# Nanobody edits against a TubC N-terminal docking domain protein

The target was a TubC N-terminal docking domain-containing protein from Comamonadaceae.

Target sequence: MTPESILELLWAQGFTVCLVERYRLAVSPASTLQDSQRELLRANKAAIVAALREADSIIADLLKAAMLACDHHGDNPAAREAMCADCLATPPHLRADLLAHFKQTYRGQA

Starting nanobody, numbered sequentially along the chain: QVQLVESGGGLVQAGGSLRLSCAASGSISSNNYMGWYRQAPGKQRELVAAIDDDDLEIYADSVKGRFTLSRDNAKNTVYLQMNSLKPEDTAVYYCNVKDGGDYWGQGTQVTVSS

Predicted complex (target, then binder):
Amino acid sequence: MTPESILELLWAQGFTVCLVERYRLAVSPASTLQDSQRELLRANKAAIVAALREADSIIADLLKAAMLACDHHGDNPAAREAMCADCLATPPHLRADLLAHFKQTYRGQA
Amino acid sequence: QVQLVESGGGLVQAGGSLRLSCAASGSISSNNYMGWYRQAPGKQRELVAAIDDDDLEIYADSVKGRFTLSRDNAKNTVYLQMNSLKPEDTAVYYCNVKDGGDYWGQGTQVTVSS
Repeated sequence: MTPESILELLWAQGFTVCLVERYRLAVSPASTLQDSQRELLRANKAAIVAALREADSIIADLLKAAMLACDHHGDNPAAREAMCADCLATPPHLRADLLAHFKQTYRGQA
Repeated sequence: QVQLVESGGGLVQAGGSLRLSCAASGSISSNNYMGWYRQAPGKQRELVAAIDDDDLEIYADSVKGRFTLSRDNAKNTVYLQMNSLKPEDTAVYYCNVKDGGDYWGQGTQVTVSS
């Protein structure tokens, strides 16, 4: 089971999973979290931490790529703000795909 | 045979901060879980925040972003930093340790005045 599929599963069940101080996981809400879900997080902690670190590390790159896309389309300030909000609202496990999309669509060859 | 000593409760104005501490005496087994529950008047006890021995943190939605849990493994102590307190946070806060056993503190009153 990949860390991305675990994050997708928990997100679909209404949970938010995030990093604390680069090494720890935090999950909410507590009221609906079952023992099996906690054990899934514990059993896969290292992989989930690595995936969330990767998702955090690409936020700046994601926003930069999104602004280049806005430059290409000539977007006004309001459209740029909406794009930033959409990028930040992207669940951690989906950010790399979104970044790859922007890079492939709007950047020159690396 | 774990005993829990809580401290840090009290009266505070809305928007203020408190820091709760819970020190566990005795041996706590591996694969343990320490945290805080609260019970407001007329409500059921609810899990506020918890952390396991592998540092997985769990928060109630109503407190995430405002409360921060931390743990000092050398002292077997858990801390709850409570910021931006609201009248709705008024409750008795209970320290809890789970390690195969299930241990509870005596409770400490937190009162947030408007």

All structures and binding changes here were predicted by a computational model, and none was measured.

## Asparagine in place of Glu57

Asparagine in place of Glu57, in the nanobody's CDR2, was predicted to impair binding. The glutamate had formed a salt bridge with the target's Arg24 and rested against Val20 and Ala26, while its backbone hydrogen-bonded to that of Leu25 and Val27. Asparagine could not be placed with confidence, so any explanation is tentative, but a short polar side chain may have been unable to cover this strand surface. The starting nanobody remained the current lead.

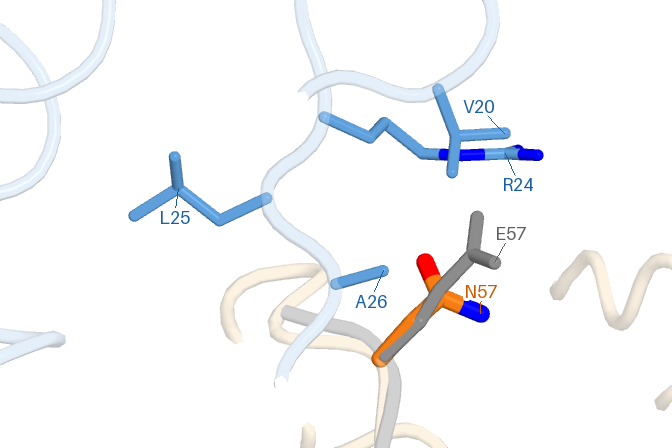
Asparagine in place of Glu57 beside target Val20, Arg24, Leu25 and Ala26, with the old side chain gray, the new one orange and target residues blue. Dashes in these pictures mark polar contacts in a single prediction; some don't hold up in repeat predictions, and the text doesn't count them.

## Isoleucine in place of Tyr33

With isoleucine in place of Tyr33 in CDR1, predicted affinity was higher. Tyrosine had leaned on the target's Arg38, whereas isoleucine made no consistent contact, and the binder's Asn31 also lost its hydrogen bond to target Arg42. Those losses did not explain the gain. This design became the current lead.

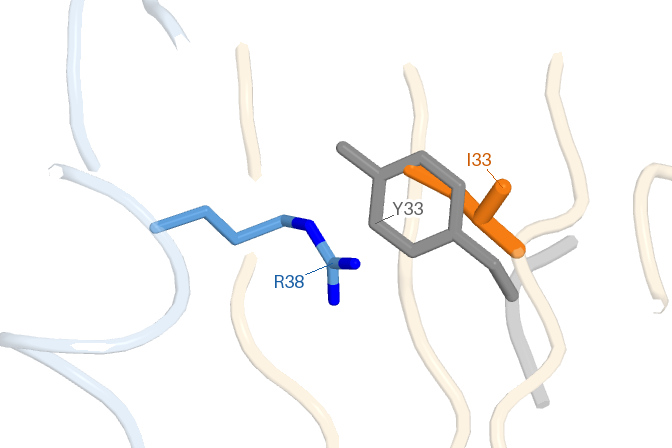
Isoleucine in place of Tyr33, with target Arg38.

## Tyrosine in place of Ile58

Tyrosine in place of Ile58 in CDR2 scored below the current lead. Isoleucine had sat against the target's Val27, Ala30 and Leu33, a nonpolar patch. Tyrosine kept those contacts and reached Arg38 too, but the large ring may have fitted awkwardly. The edit was dropped.

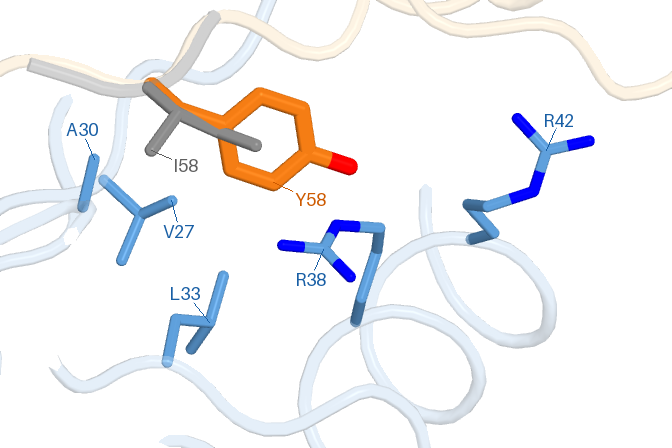
Tyrosine in place of Ile58, with target Val27, Ala30, Leu33, Arg38 and Arg42.

## Aspartate in place of Asn31, serine in place of Ile58

Aspartate in place of Asn31 in CDR1, together with serine in place of Ile58, left predicted affinity about the same. Asn31 had only grazed the target's Arg38 and Arg42, and aspartate found no lasting partner. Serine still met target Val27 and Ala30 but fell short of Leu33, while the binder's framework Lys64 gained a hydrogen bond to target Thr16. The edits could have been individually neutral or have offset each other. Neither was kept.

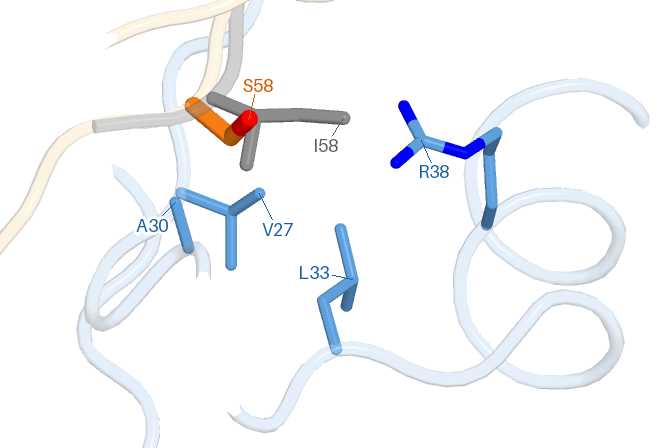
Serine in place of Ile58, with target Val27, Ala30, Leu33 and Arg38.

## Lysine in place of Tyr59

Lysine in place of Tyr59 in CDR2 was predicted to bind much more weakly. Tyrosine had covered the target's Ala26 and made backbone hydrogen bonds with Val27 and Ala30. Of these, lysine retained only the Val27 bond, and the binder's Lys64 lost its hydrogen bond to target Ser28.

The binder's Ile51, Asp55 and Glu57 made new contacts with target Arg24, which suggested that the loop had shifted. A flexible, charged chain was probably a poor substitute for a ring lying over alanine. Tyr59 stayed.

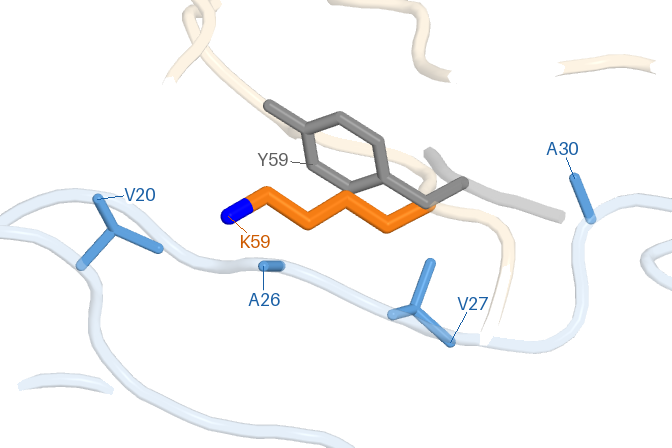
Lysine in place of Tyr59, with target Val20, Ala26, Val27 and Ala30.

## Histidine in place of Asn31, threonine in place of Ile58

A design with histidine in place of Asn31 and threonine in place of Ile58 scored far below the current lead. Histidine did not engage the target, and threonine touched only target Ala30, giving up Val27 and Leu33. The hydrogen bond from the binder's Lys64 to target Thr16 appeared again. Threonine's hydroxyl may have suited the nonpolar patch poorly, but the loss could not be assigned to either edit alone. Both were discarded.

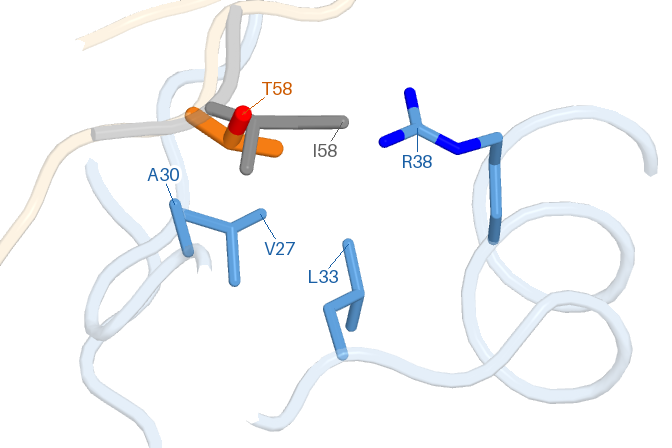
Threonine in place of Ile58, with target Val27, Ala30, Leu33 and Arg38.

## Phenylalanine in place of Tyr59

Phenylalanine in place of Tyr59 was predicted to be very harmful. The ring still lay on the target's Ala26, and the backbone bonds to Val27 and Ala30 survived. The visible loss was nearby, where the binder's Lys64 no longer hydrogen-bonded to target Ser28. Removing the hydroxyl may have unsettled that edge of the interface in this design, although the contacts hardly accounted for so large a drop. The current lead stood.

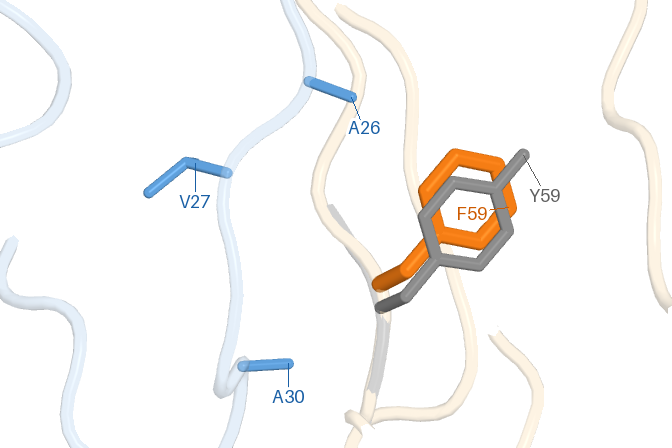
Phenylalanine in place of Tyr59, with target Ala26, Val27 and Ala30.

## Isoleucine in place of Leu56

Predicted affinity was lower with isoleucine in place of Leu56 in CDR2. Leucine had nestled among the target's Leu25, Arg38 and Leu41, between a strand and a helix. Isoleucine lost those contacts and touched Arg42 instead. It branches closer to the backbone, which may have kept it from settling into the same spot in this design. Leu56 was retained.

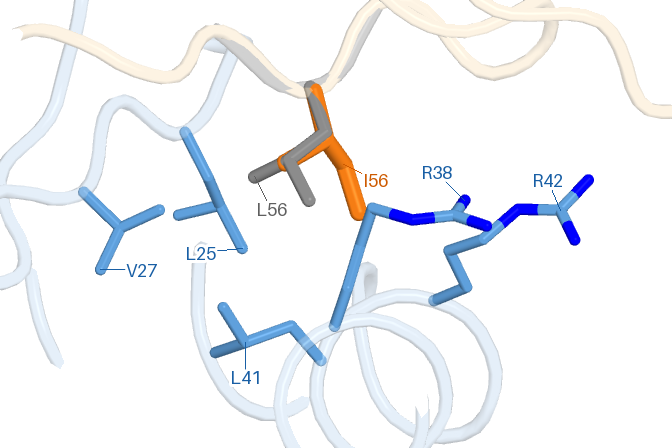
Isoleucine in place of Leu56, with target Leu25, Val27, Arg38, Leu41 and Arg42.

## Aspartate in place of Asn31, alanine in place of Ile58

Aspartate in place of Asn31, paired with alanine in place of Ile58, was predicted to improve binding. Aspartate again had no stable target contact, and alanine kept only target Ala30 from the patch that isoleucine had covered.

The earlier design with Asp31 and Ser58 differed only at position 58 and had made no headway, so alanine was the better of those two residues. A small side chain without a hydroxyl may have let the loop sit comfortably against the nonpolar surface. The contribution of Asp31 remained unknown. Both edits entered the current lead.

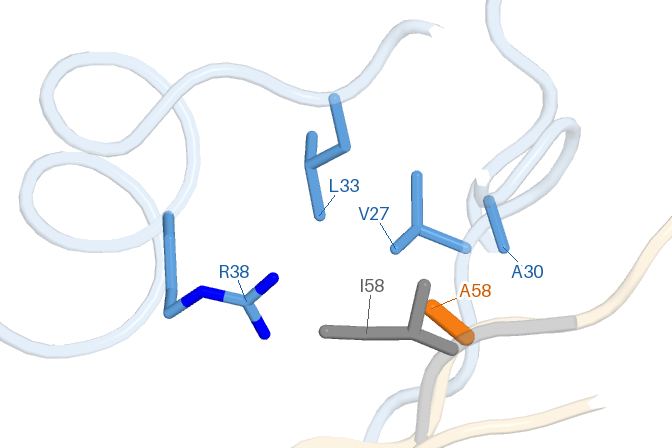
Alanine in place of Ile58, with target Val27, Ala30, Leu33 and Arg38.

## Lysine in place of Asp54

Lysine in place of Asp54 in CDR2 was predicted to be harmless, though no improvement. By this stage the aspartate held the target's Lys45 through a backbone hydrogen bond, which lysine preserved. The new side chain and the binder's Leu56 both touched target Arg42, while the binder's Glu57 slipped off target Val20. Reliance on the backbone may explain why reversing the charge mattered so little. The edit was not adopted.

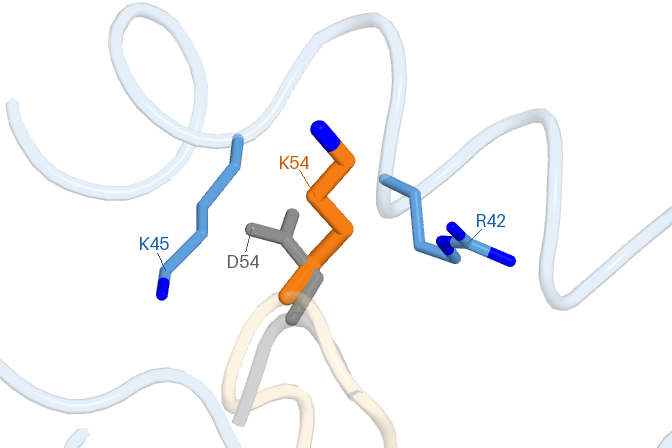
Lysine in place of Asp54, with target Arg42 and Lys45.

## Leucine in place of Glu57

The design with leucine in place of Glu57 was predicted to bind more tightly. Leucine gave up the salt bridge to the target's Arg24 but lay against that residue as well as Val20 and Ala26, with the backbone bonds to Leu25 and Val27 intact.

The binder's Asp55 took over the salt bridge, its framework Leu69 formed a backbone hydrogen bond to target Arg24, and its Ile33 now touched target Arg38. The likely gain was better nonpolar coverage of the strand, something asparagine could not supply, while a neighbor still paired with the arginine. This became the current lead.

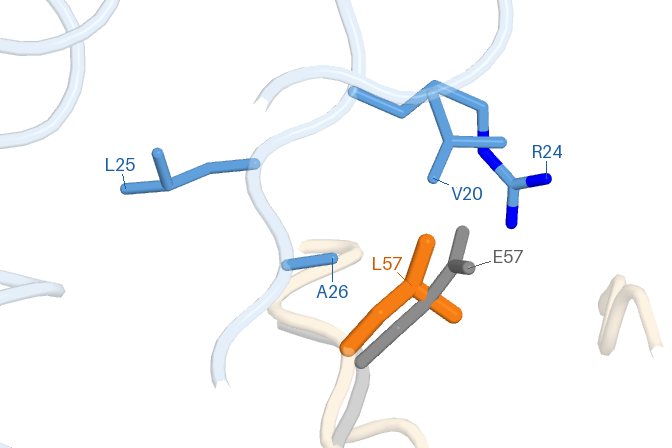
Leucine in place of Glu57, with target Val20, Arg24, Leu25 and Ala26.

## Tyrosine in place of Asp55

Tyrosine in place of Asp55 in CDR2 was predicted to impair binding severely. The ring rested on the target's Arg24 but could not replace the salt bridge, and the binder's Leu57 and Leu69 both lost their contacts with that arginine. Asp55 had apparently been holding Arg24 where its neighbors could use it, and it was kept.

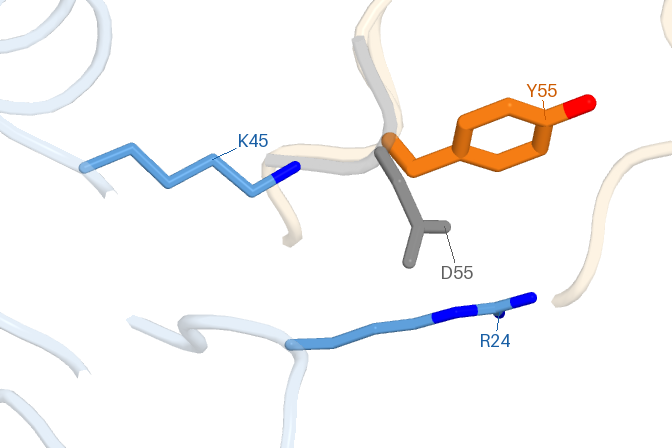
Tyrosine in place of Asp55, with target Arg24 and Lys45.

## Lysine in place of Asp54, with Leu57 present

On the updated lead, lysine in place of Asp54 again scored about level. The backbone bond to the target's Lys45 persisted, and the binder's Asp55 added one of its own. Lys54 and Leu56 touched target Arg42, but this put the lysine's positive charge near the arginine's, perhaps canceling any benefit. The current lead was unchanged.

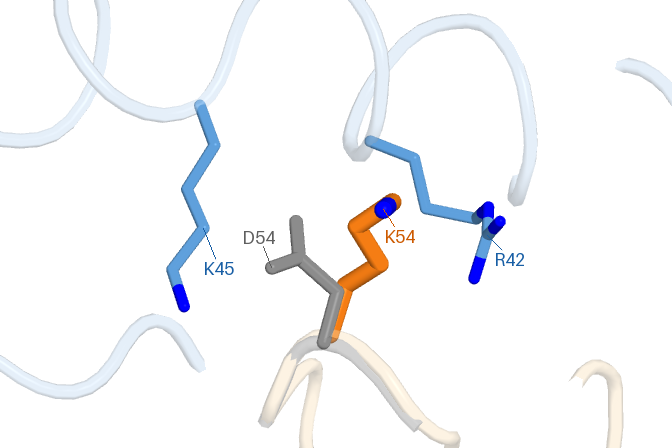
Lysine in place of Asp54, with target Arg42 and Lys45.

## Isoleucine in place of Leu56, phenylalanine in place of Tyr59

Combining isoleucine in place of Leu56 with phenylalanine in place of Tyr59 made little difference to predicted affinity. Isoleucine kept the target's Leu41 and traded Leu25 and Arg38 for Arg42 and Lys45. Phenylalanine reproduced tyrosine's contacts, and the binder's Asp54 gained a salt bridge to target Arg42.

Each edit had been predicted to hurt an earlier lead, so their effects seemed to depend on the surrounding sequence. The pair was not carried forward.

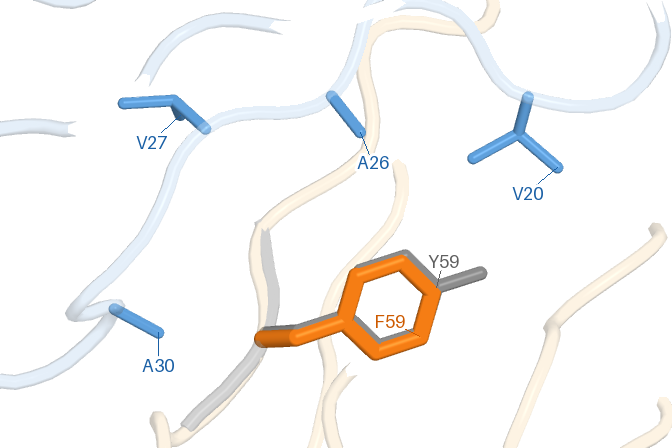
Phenylalanine in place of Tyr59, with target Val20, Ala26, Val27 and Ala30.

## Phenylalanine in place of Tyr59, with Leu57 and Ala58 present

Phenylalanine in place of Tyr59, now on its own, was predicted to be harmless. It kept the contact with the target's Ala26 and the backbone bonds to Val27 and Ala30. This time the bond between the binder's Lys64 and target Ser28 also survived, suggesting that the hydroxyl was dispensable while that edge held together. With nothing gained, Tyr59 remained.

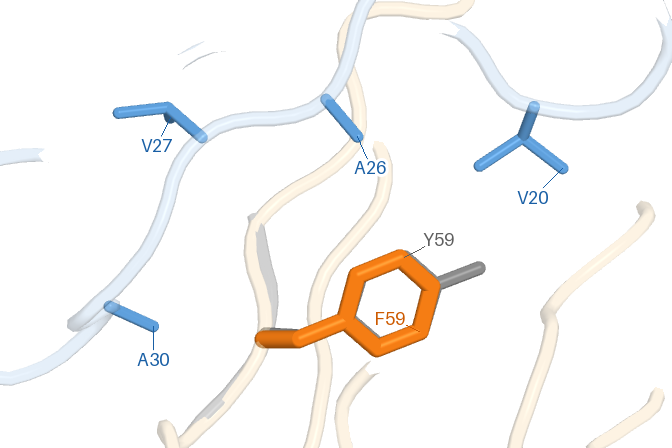
Phenylalanine in place of Tyr59, with target Val20, Ala26, Val27 and Ala30.

## Isoleucine in place of Leu57

Isoleucine in place of Leu57 scored below the current lead. It maintained the backbone pairing and the contact with the target's Ala26 but missed Val20 and Arg24. The binder's Asp55 pressed against that arginine, while its Leu69 lost the hydrogen bond to it. Nonpolar character alone seemed insufficient, and leucine's reach probably mattered. Leu57 stayed.

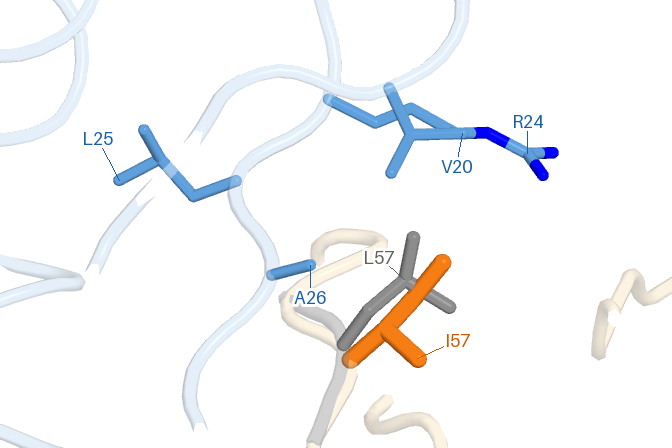
Isoleucine in place of Leu57, with target Val20, Arg24, Leu25 and Ala26.

## Aspartate in place of Ser30

Predicted affinity hardly moved with aspartate in place of Ser30 in CDR1. Neither residue made a persistent target contact, so the added charge presumably sat too far away to matter. The edit was left out.

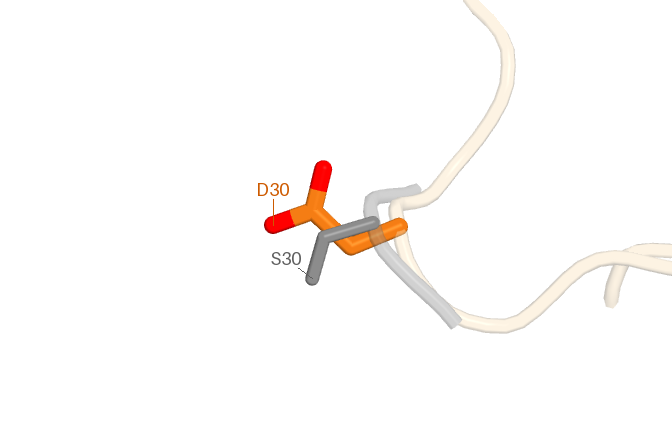
Aspartate in place of Ser30, with no target residue close enough to draw.

## Lysine in place of Asp54, isoleucine in place of Leu56

Lysine in place of Asp54 plus isoleucine in place of Leu56 scored about the same as the current lead. Lysine preserved the backbone bond to the target's Lys45 and touched Arg42. Isoleucine held on to target Leu25 and Leu41, exchanging Arg38 for Arg42 and Lys45. In both neutral designs containing Ile56, the Leu41 contact survived, a possible reason it was tolerated. Neither edit was taken up.

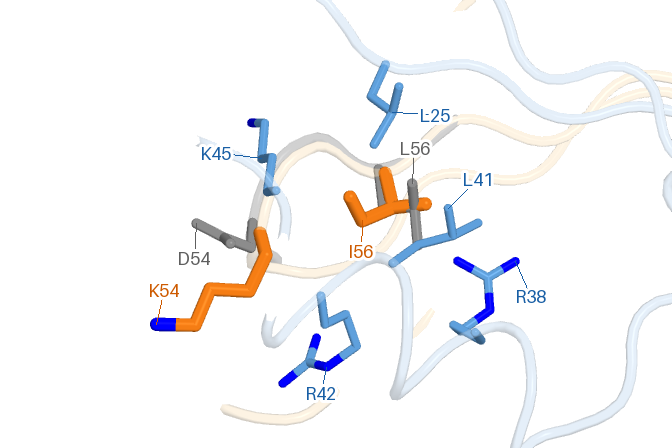
Isoleucine in place of Leu56 and lysine in place of Asp54, with target Leu25, Arg38, Leu41, Arg42 and Lys45.

## Leucine in place of Ala58, asparagine in place of Tyr59

Leucine in place of Ala58 with asparagine in place of Tyr59 was predicted to bind more weakly. Where alanine had sat against the target's Ala30, leucine only brushed Val27, Ala30, Leu33 and Arg38. Asparagine kept the backbone bonds but uncovered target Ala26, and the binder's Lys64 again let go of target Ser28. Either added bulk at 58 or the missing ring at 59 could have been responsible. Both edits were rejected.

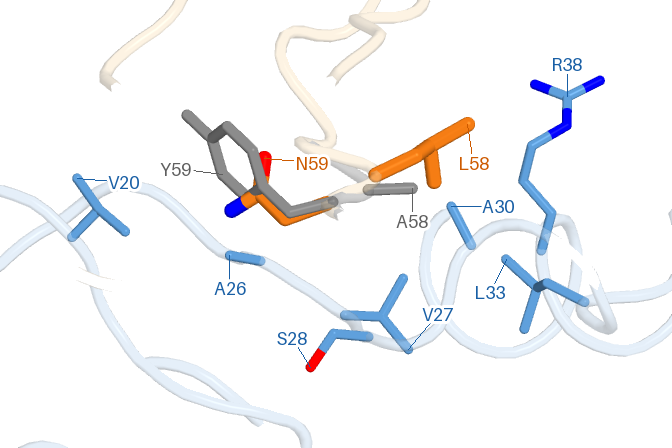
Asparagine in place of Tyr59 and leucine in place of Ala58, with target Val20, Ala26, Val27, Ser28, Ala30, Leu33 and Arg38.

## The final design and what the target wants

The best design carried aspartate in place of Asn31, isoleucine in place of Tyr33, leucine in place of Glu57 and alanine in place of Ile58. Its predicted affinity was far higher than that of the starting nanobody, and its interface was modelled with confidence.

Final sequence: QVQLVESGGGLVQAGGSLRLSCAASGSISSDNIMGWYRQAPGKQRELVAAIDDDDLLAYADSVKGRFTLSRDNAKNTVYLQMNSLKPEDTAVYYCNVKDGGDYWGQGTQVTVSS

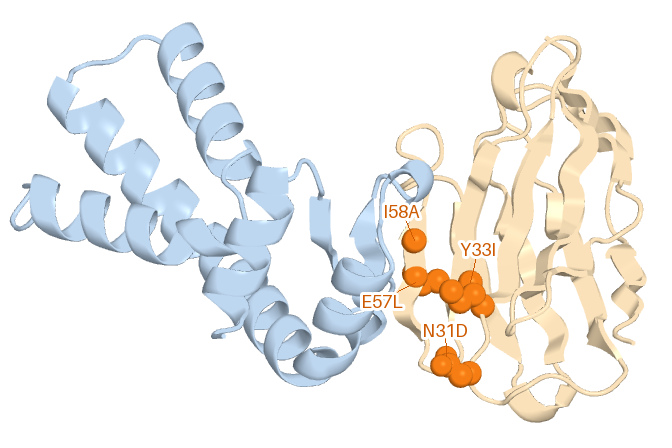
The whole final complex, with the target pale blue, the binder pale orange and side chains that differ from the start as orange spheres.

The predictions favored an interface carried by CDR2, with the backbone of binder residues 57 and 59 bonded to the target's Leu25, Val27 and Ala30. Along that stretch they preferred leucine at 57 to cover target Val20, Arg24 and Ala26, a small nonpolar residue at 58, and an aromatic ring at 59, with tyrosine the more dependable choice. Leucine was likewise the safer option at 56, against target Leu25 and Leu41. In CDR1, isoleucine was favored over tyrosine at 33, for reasons the contacts left unclear.

Around this core, the predictions favored Asp55 paired with the target's Arg24. The binder's Asp52 and Asp53 formed salt bridges with target Arg42, and its framework Leu47, Asp61 and Lys64 met target Ser28 to Ala30, although none of these was edited. Binder positions 30 and 54 tolerated the charge changes tried.

The predictions argued against asparagine or isoleucine at binder position 57, tyrosine at 55 or 58, and lysine at 59. They also favored preserving the hydrogen bond from the binder's Lys64 to target Ser28, which was lost in every lower-scoring design edited at 59.